# A nanobody against the UPF0102 protein COW36_15405

An arginine projecting from a helix marks this site on the bacterial UPF0102 protein COW36_15405, among hydrophobic side chains and beside a loop. All structures and binding outcomes described here came from a prediction model, not from experiments.

Target sequence: MSSLSETNQRKLGNTGESLARSWLESQGYVCLAQNVYTRQGELDLVMQEGETLVFVEVKLRRSARQGSPLEAITPLKQSRLIQAARYYLFKHPHQGPLRFDALGLQKQSDGTLVYTHIKNAIQSD

Starting nanobody: QVQLQESGGGLVQPGGSLRLSCAASGTPFKFLTLGWYRQAPGKERELVASIGTGGGTTYAESVEGRFTISRDNVKNTLYLQMNSLKPEDTAMYYCRDQLTRSWGQGTQVTVSS

Here is the predicted structure of the unmutated complex.
Amino acid sequence: MSSLSETNQRKLGNTGESLARSWLESQGYVCLAQNVYTRQGELDLVMQEGETLVFVEVKLRRSARQGSPLEAITPLKQSRLIQAARYYLFKHPHQGPLRFDALGLQKQSDGTLVYTHIKNAIQSD
Amino acid sequence: QVQLQESGGGLVQPGGSLRLSCAASGTPFKFLTLGWYRQAPGKERELVASIGTGGGTTYAESVEGRFTISRDNVKNTLYLQMNSLKPEDTAMYYCRDQLTRSWGQGTQVTVSS
């Protein structure tokens, strides 16, 4: 029972990342990598918007009626994302602008998806 | 945590040159994608030039051909060579790790007769 639940959550997470990728591609982004694993952490999506290389954290939300805004990425998660991005950039140099975004996917009760895209989701200070 | 310290600013006449330096510590320099930003009075900060871990560079159109960004991985130092300076280059100049949004104190460049 718990094994099936864990498998469903993992499958849903991978499906969420693929849906996020497709939506971003429809917005004019180019996908460079998906589900990048490093010793320092995982990068969900590496996308390009024009000259800007964008690391996108995908967040799946269960309800549109929670009344909360899309939650900020925790300081610990931010640190791991930054370190993972450094290793990615060491192997795939990029000299232009860099950005971290969050993309929330919220499944509605009728089965439709609402996408919430927050640019520059990692802020220092 | 990346620590960055700018230096080399000053007052210079139009047509003159300055070289800015940025010393980095806290994270191995070879992993940094670095840039120079500037902020003129009353304006938003803008990217002036960037340099990747592999040495590739980009420049804002307003400075291309006049400014050169470079990195010295032995000295862990980022440079901005600024030639043919114009009054519109007057600004506070900041170096920055492109993955973070932390700003240092910057170094002032003033181009005036």

Numbering is sequential along each chain, not by an antibody scheme. Initially, binder Asp97 formed a salt bridge with target Arg86, while binder Leu99 lay among target Ile82, Ala85, Arg86, Leu89, Leu98 and Phe100. Each trial edited the best design so far, called the parent sequence.

## The target loop and neighboring helix

Trial 1 changed binder Gly56 to Leu in CDR2, and predicted binding was far weaker. The glycine had only grazed target Gln95, and the variant could not be placed reliably. That small contact does not explain the loss, but CDR2 may need a backbone conformation that glycine adopts easily.

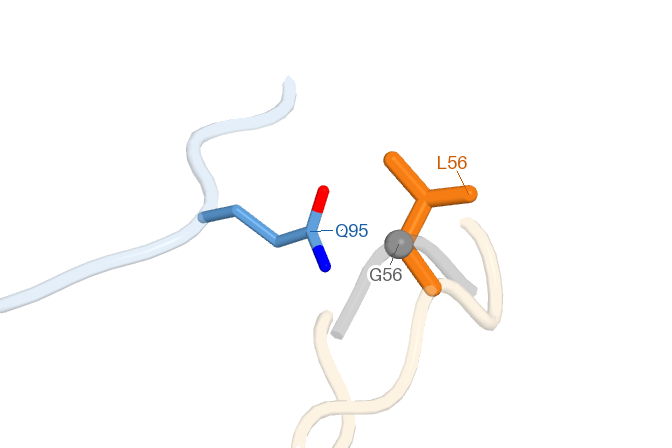
Gly56 to Leu near target Gln95, with the old side chain gray, the new one orange and target residues blue. Each close-up shows one of several predicted models, with close polar atoms joined by dashes; the discussion ignores those that don't recur across predictions.

Trial 2 combined binder Gly56 to Lys with Ser102 to Gly and scored far below the parent sequence. The original residues had marginal contacts with target Gln95 and Ser124, respectively. No dependable complex emerged, and the edits' effects could not be separated.

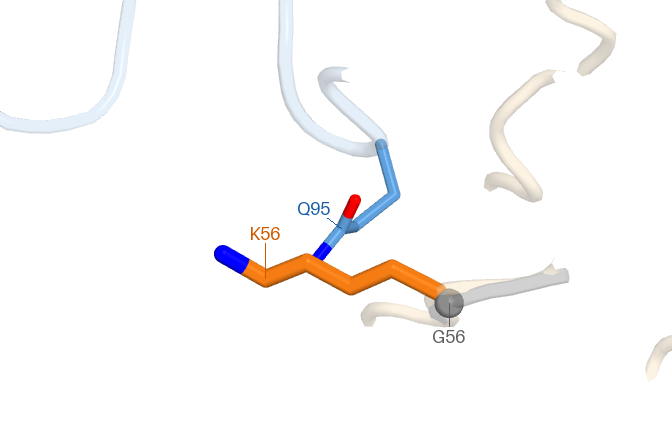
Gly56 to Lys near target Gln95, overlaid on the parent's pose.

In trial 3, binder Thr33 to Asn in CDR1 gave a better predicted binder. Asparagine kept threonine's contact with target Leu98 and added a hydrogen bond to the backbone of target His94. Its amide reaches farther than a threonine hydroxyl, which probably suited this loop. The edit was carried forward.

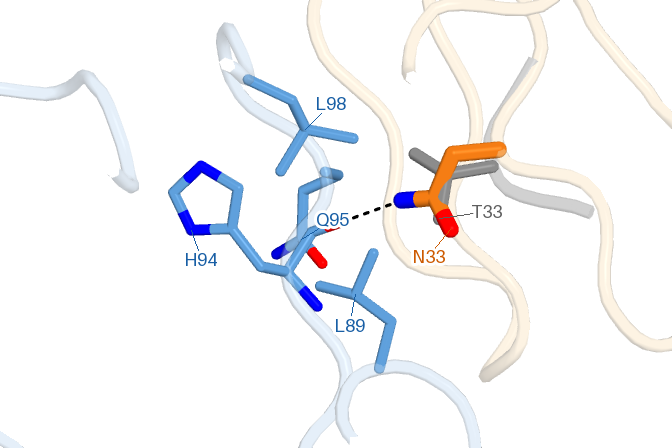
Thr33 to Asn with target Leu89, His94, Gln95 and Leu98.

Trial 4 changed binder Leu32 to Tyr, which was far inferior by the score. This CDR1 leucine had only brushed target Arg86, and the variant had no credible placement. The leucine may matter more for supporting its own loop than for touching the target.

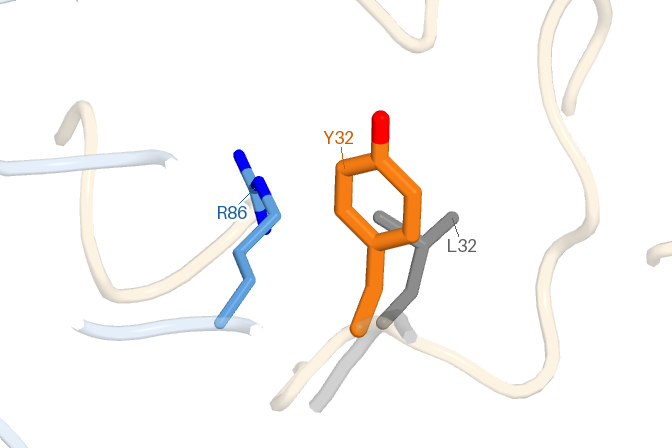
Leu32 to Tyr near target Arg86.

With binder Asn33 to Leu, trial 5 produced a much poorer predicted binder. Leucine rested against target Leu89, giving up the His94 hydrogen bond and Leu98 contact. Binder Ser50 and Thr58 also lost target Gln95, and binder Leu99 lost target Phe55. Although similar in size, leucine lacks the amide that apparently helped hold the target loop.

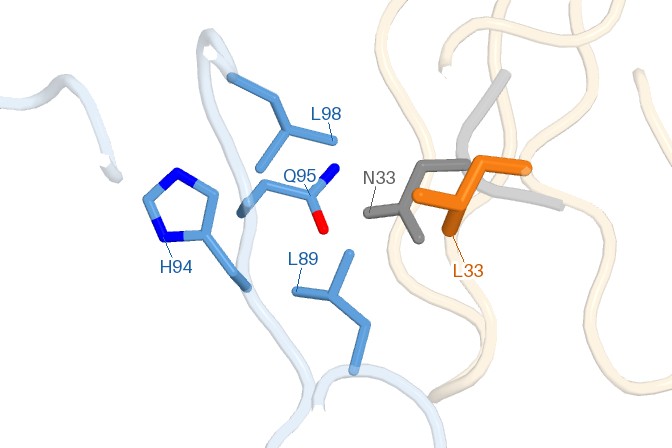
Asn33 to Leu with target Leu89, His94, Gln95 and Leu98.

## The CDR2 and CDR3 surfaces

Trial 6 paired binder Gly56 to Ser with Arg101 to Pro, and predicted binding was much weaker. In the parent sequence, Arg101 in CDR3 lay against target Gln123 and hydrogen-bonded to target Asn120 and the Leu98 backbone. Proline cannot donate such bonds and restricts the chain, but the Gly56 edit could also explain why no reliable pose was found.

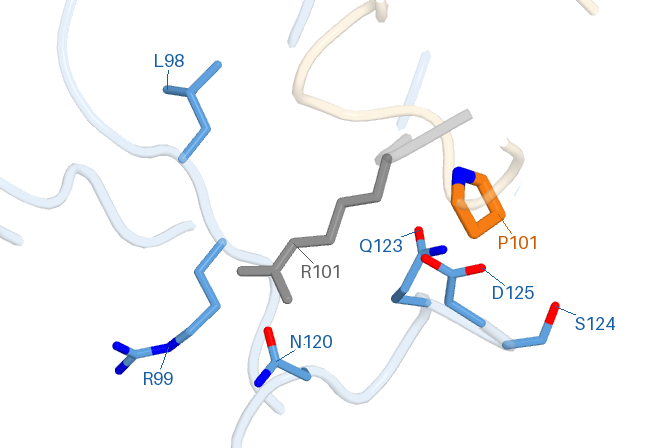
Arg101 to Pro overlaid on the parent's pose, with target Leu98, Arg99, Asn120, Gln123, Ser124 and Asp125.

In trial 7, binder Gly52 to Val with Thr100 to Val scored far below the parent sequence. Val52 pressed against target Gln95, which glycine had only skimmed, while Val100 loosened threonine's contact with target Ile82. Binder Gln1 gained a hydrogen bond to target Ser79, but those from binder Asn33 and Ser50 to the target loop disappeared, as did the Phe55 contact. Added bulk in CDR2 may have displaced the loop, although neither edit was tested alone.

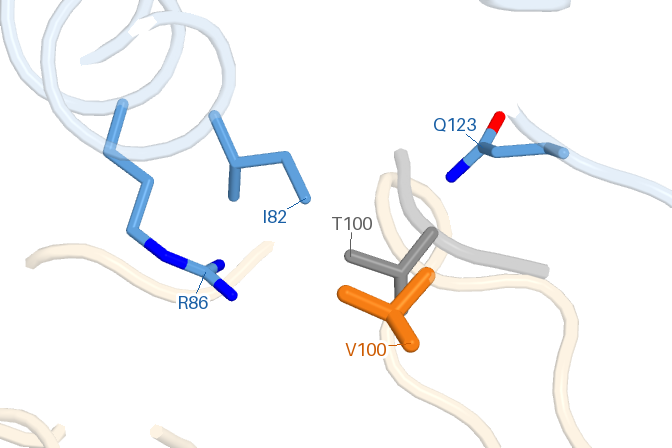
Thr100 to Val with target Ile82, Arg86 and Gln123.

Trial 8, binder Thr27 to Gln with Leu99 to Tyr, was far inferior by the score. Thr27 in CDR1 had leaned on target Arg86, and Leu99 in CDR3 had filled the hollow between the helix and strand residues Phe55, Leu98 and Phe100. The variant's position was uncertain, and either edit could have been responsible.

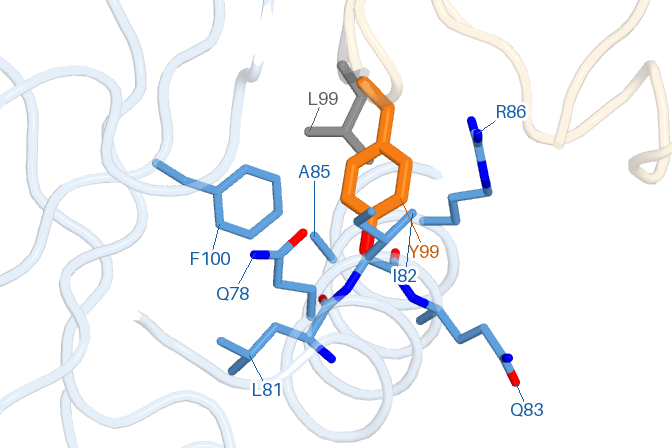
Leu99 to Tyr overlaid on the parent's pose, with target Gln78, Leu81, Ile82, Gln83, Ala85, Arg86 and Phe100.

Binder Gly56 to Phe, in trial 9, gave a poorer predicted binder. The ring made fuller contact with target Gln95, but binder Asn33 and Ser50 lost their hydrogen bonds to the target backbone. Phenylalanine cost less than the smaller leucine, so loss of glycine's conformational freedom seemed a likelier explanation than bulk alone.

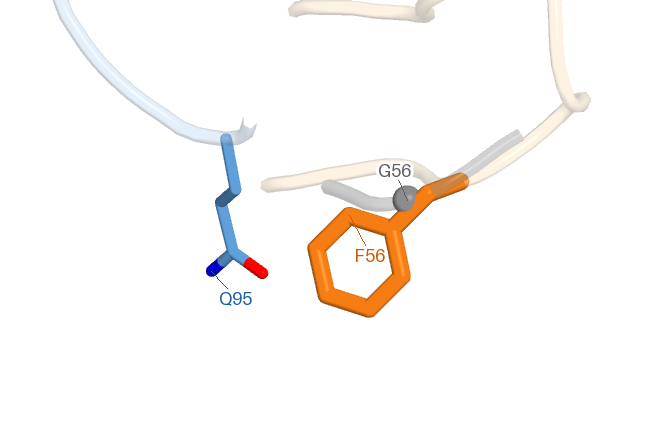
Gly56 to Phe beside target Gln95.

Trial 10 made the binder edit Leu99 to Tyr alone, and predicted binding was far weaker. Leucine's seat in the hollow gave way to no trustworthy pose. The larger, rigid ring with its polar hydroxyl probably did not fit, and this edit could by itself account for trial 8.

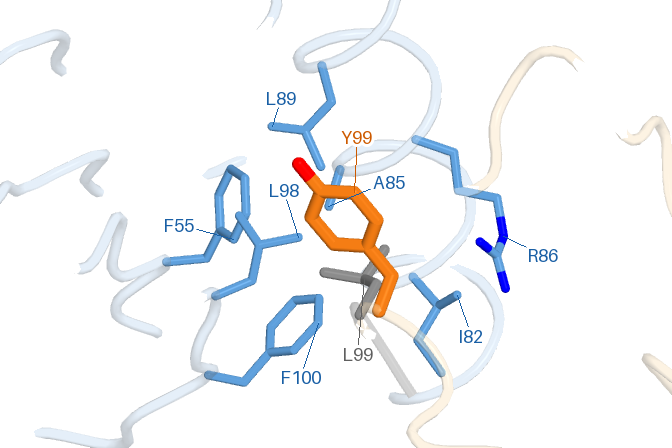
Leu99 to Tyr overlaid on the parent's pose, with target Phe55, Ile82, Ala85, Arg86, Leu89, Leu98 and Phe100.

## CDR1 beside Arg86

Trial 11 changed binder Leu32 to Phe and scored far below the parent sequence. Leucine's light touch on target Arg86 was replaced by an unresolved binding mode. As phenylalanine lacks a hydroxyl, that group was unlikely to have been the sole problem in trial 4.

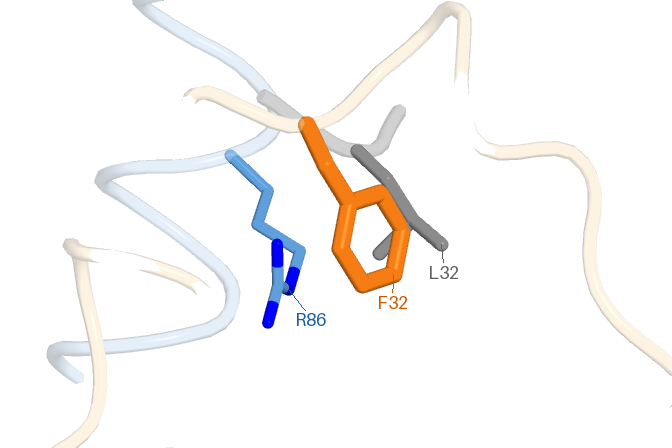
Leu32 to Phe near target Arg86.

In trial 12, binder Leu32 to Glu was a much poorer predicted binder. Glutamate could in principle pair with target Arg86, but no convincing complex formed. That both aromatic and acidic replacements fared badly suggested that CDR1 depended on leucine's shape and hydrophobicity.

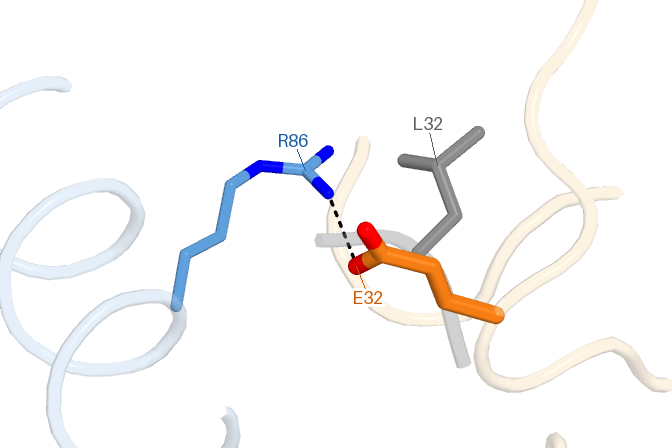
Leu32 to Glu near target Arg86.

## Around target Leu89 and Leu98

Trial 13 combined binder Gln98 to Leu with Thr100 to Gln in CDR3 and was inferior by the score. The new leucine settled against target Leu98, which glutamine had scarcely reached, and Gln100 kept the target Ile82 contact. Binder Ser50 shifted its hydrogen bond from the target Gln95 backbone to Gly96, and binder Lys30 lost target Phe90. These changes did not clearly explain the decline.

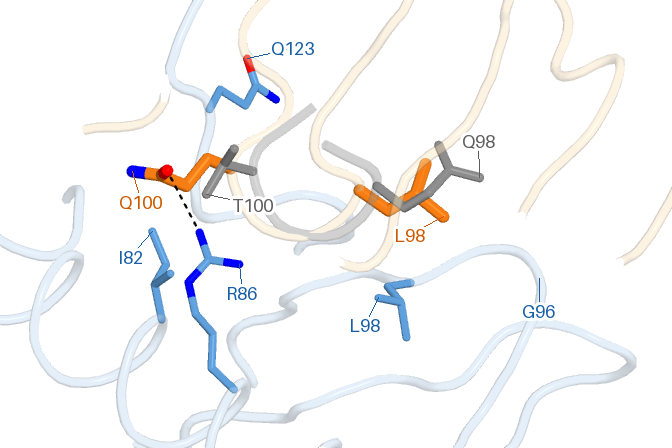
Thr100 to Gln and Gln98 to Leu with target Ile82, Arg86, Gly96, Leu98 and Gln123.

Trial 14 changed binder Asn33 to Tyr and Thr53 to Trp, and predicted binding was much weaker. The original residues had hydrogen-bonded to the backbones of target His94 and Leu89, respectively. The variant could not be positioned with confidence, perhaps because one or both rings crowded these close polar contacts.

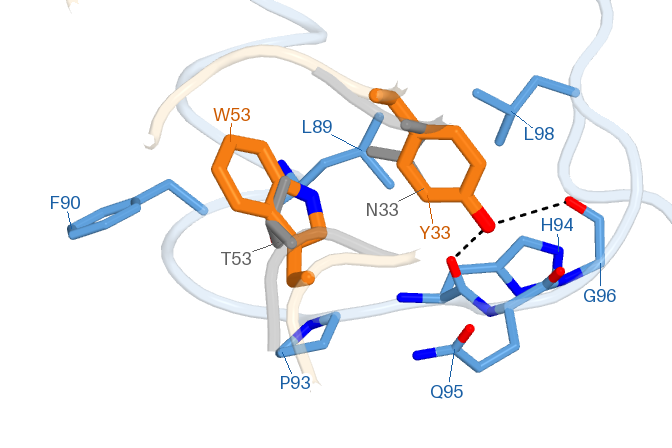
Asn33 to Tyr and Thr53 to Trp with target Leu89, Phe90, Pro93, His94, Gln95, Gly96 and Leu98.

In trial 15, binder Gln98 to Leu with Arg101 to Asn scored above the parent sequence. The leucine again met target Leu98, and binder Ser50 again switched to target Gly96. Asn101 gave up arginine's hydrogen bonds and only grazed target Gln123, so those bonds were evidently dispensable here. Hydrophobic contact between the leucines may have helped, but neither edit was isolated. Both were carried forward.

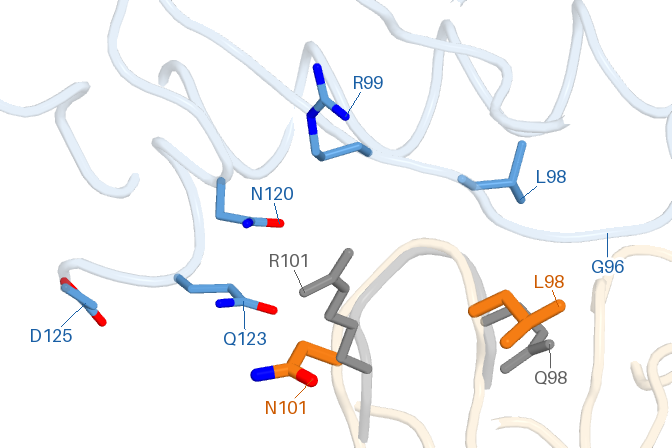
Arg101 to Asn and Gln98 to Leu with target Gly96, Leu98, Arg99, Asn120, Gln123 and Asp125.

Trial 16, binder Thr27 to Ser with Gly54 to Pro, gave a poorer predicted binder. Serine, lacking threonine's methyl group, largely withdrew from target Arg86, while binder Leu32 moved closer to it. Pro54 met target Phe90, whereas glycine had brushed Pro93. Binder Ser50 and Thr53 lost their hydrogen bonds to the target backbone, possibly because proline reshaped CDR2, although the serine may have contributed.

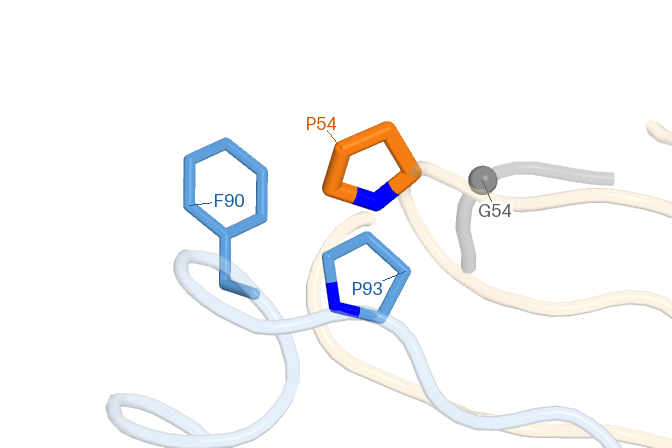
Gly54 to Pro with target Phe90 and Pro93.

## The assembled interface

The best design came from trial 15 and carried Thr33 to Asn, Gln98 to Leu and Arg101 to Asn. It scored far above the starting nanobody, with a moderately confident interface in which Asn33 touched target Leu98 but its His94 hydrogen bond was not evident.

Final nanobody: QVQLQESGGGLVQPGGSLRLSCAASGTPFKFLNLGWYRQAPGKERELVASIGTGGGTTYAESVEGRFTISRDNVKNTLYLQMNSLKPEDTAMYYCRDLLTNSWGQGTQVTVSS

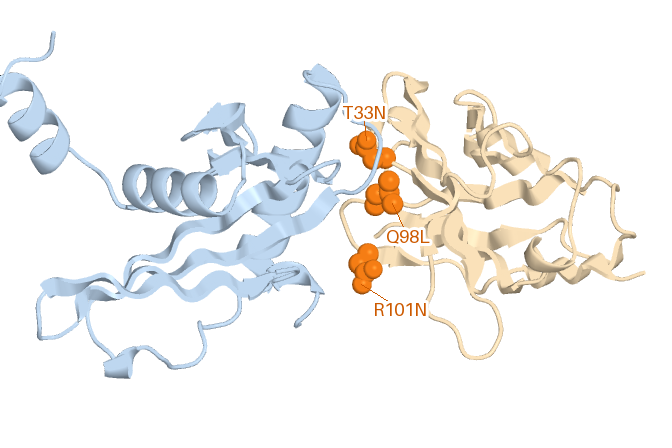
The final complex, with the target pale blue, the binder pale orange and side chains differing from the start as orange spheres.

The predictions favored leucine at binder position 99 in the hydrophobic hollow, beside Asp97 paired with target Arg86. They favored Asn33 and, in combination with Asn101, a leucine at binder position 98 against target Leu98. Along the helix, the preferred design retained binder Thr27 on Arg86, Phe31 on Phe90 and Thr100 on Ile82. Small hydroxyl side chains at binder positions 50 and 53 bonded to the backbones of target Gly96 and Leu89.

The predictions disfavored tyrosine at binder position 99, leucine at 33, aromatic or acidic replacements for Leu32, and replacing Gly56. With less certainty, they also favored keeping binder Gly52 and Gly54. Extra contact from CDR2 did not pay when it came with the loss of hydrogen bonds to the target backbone.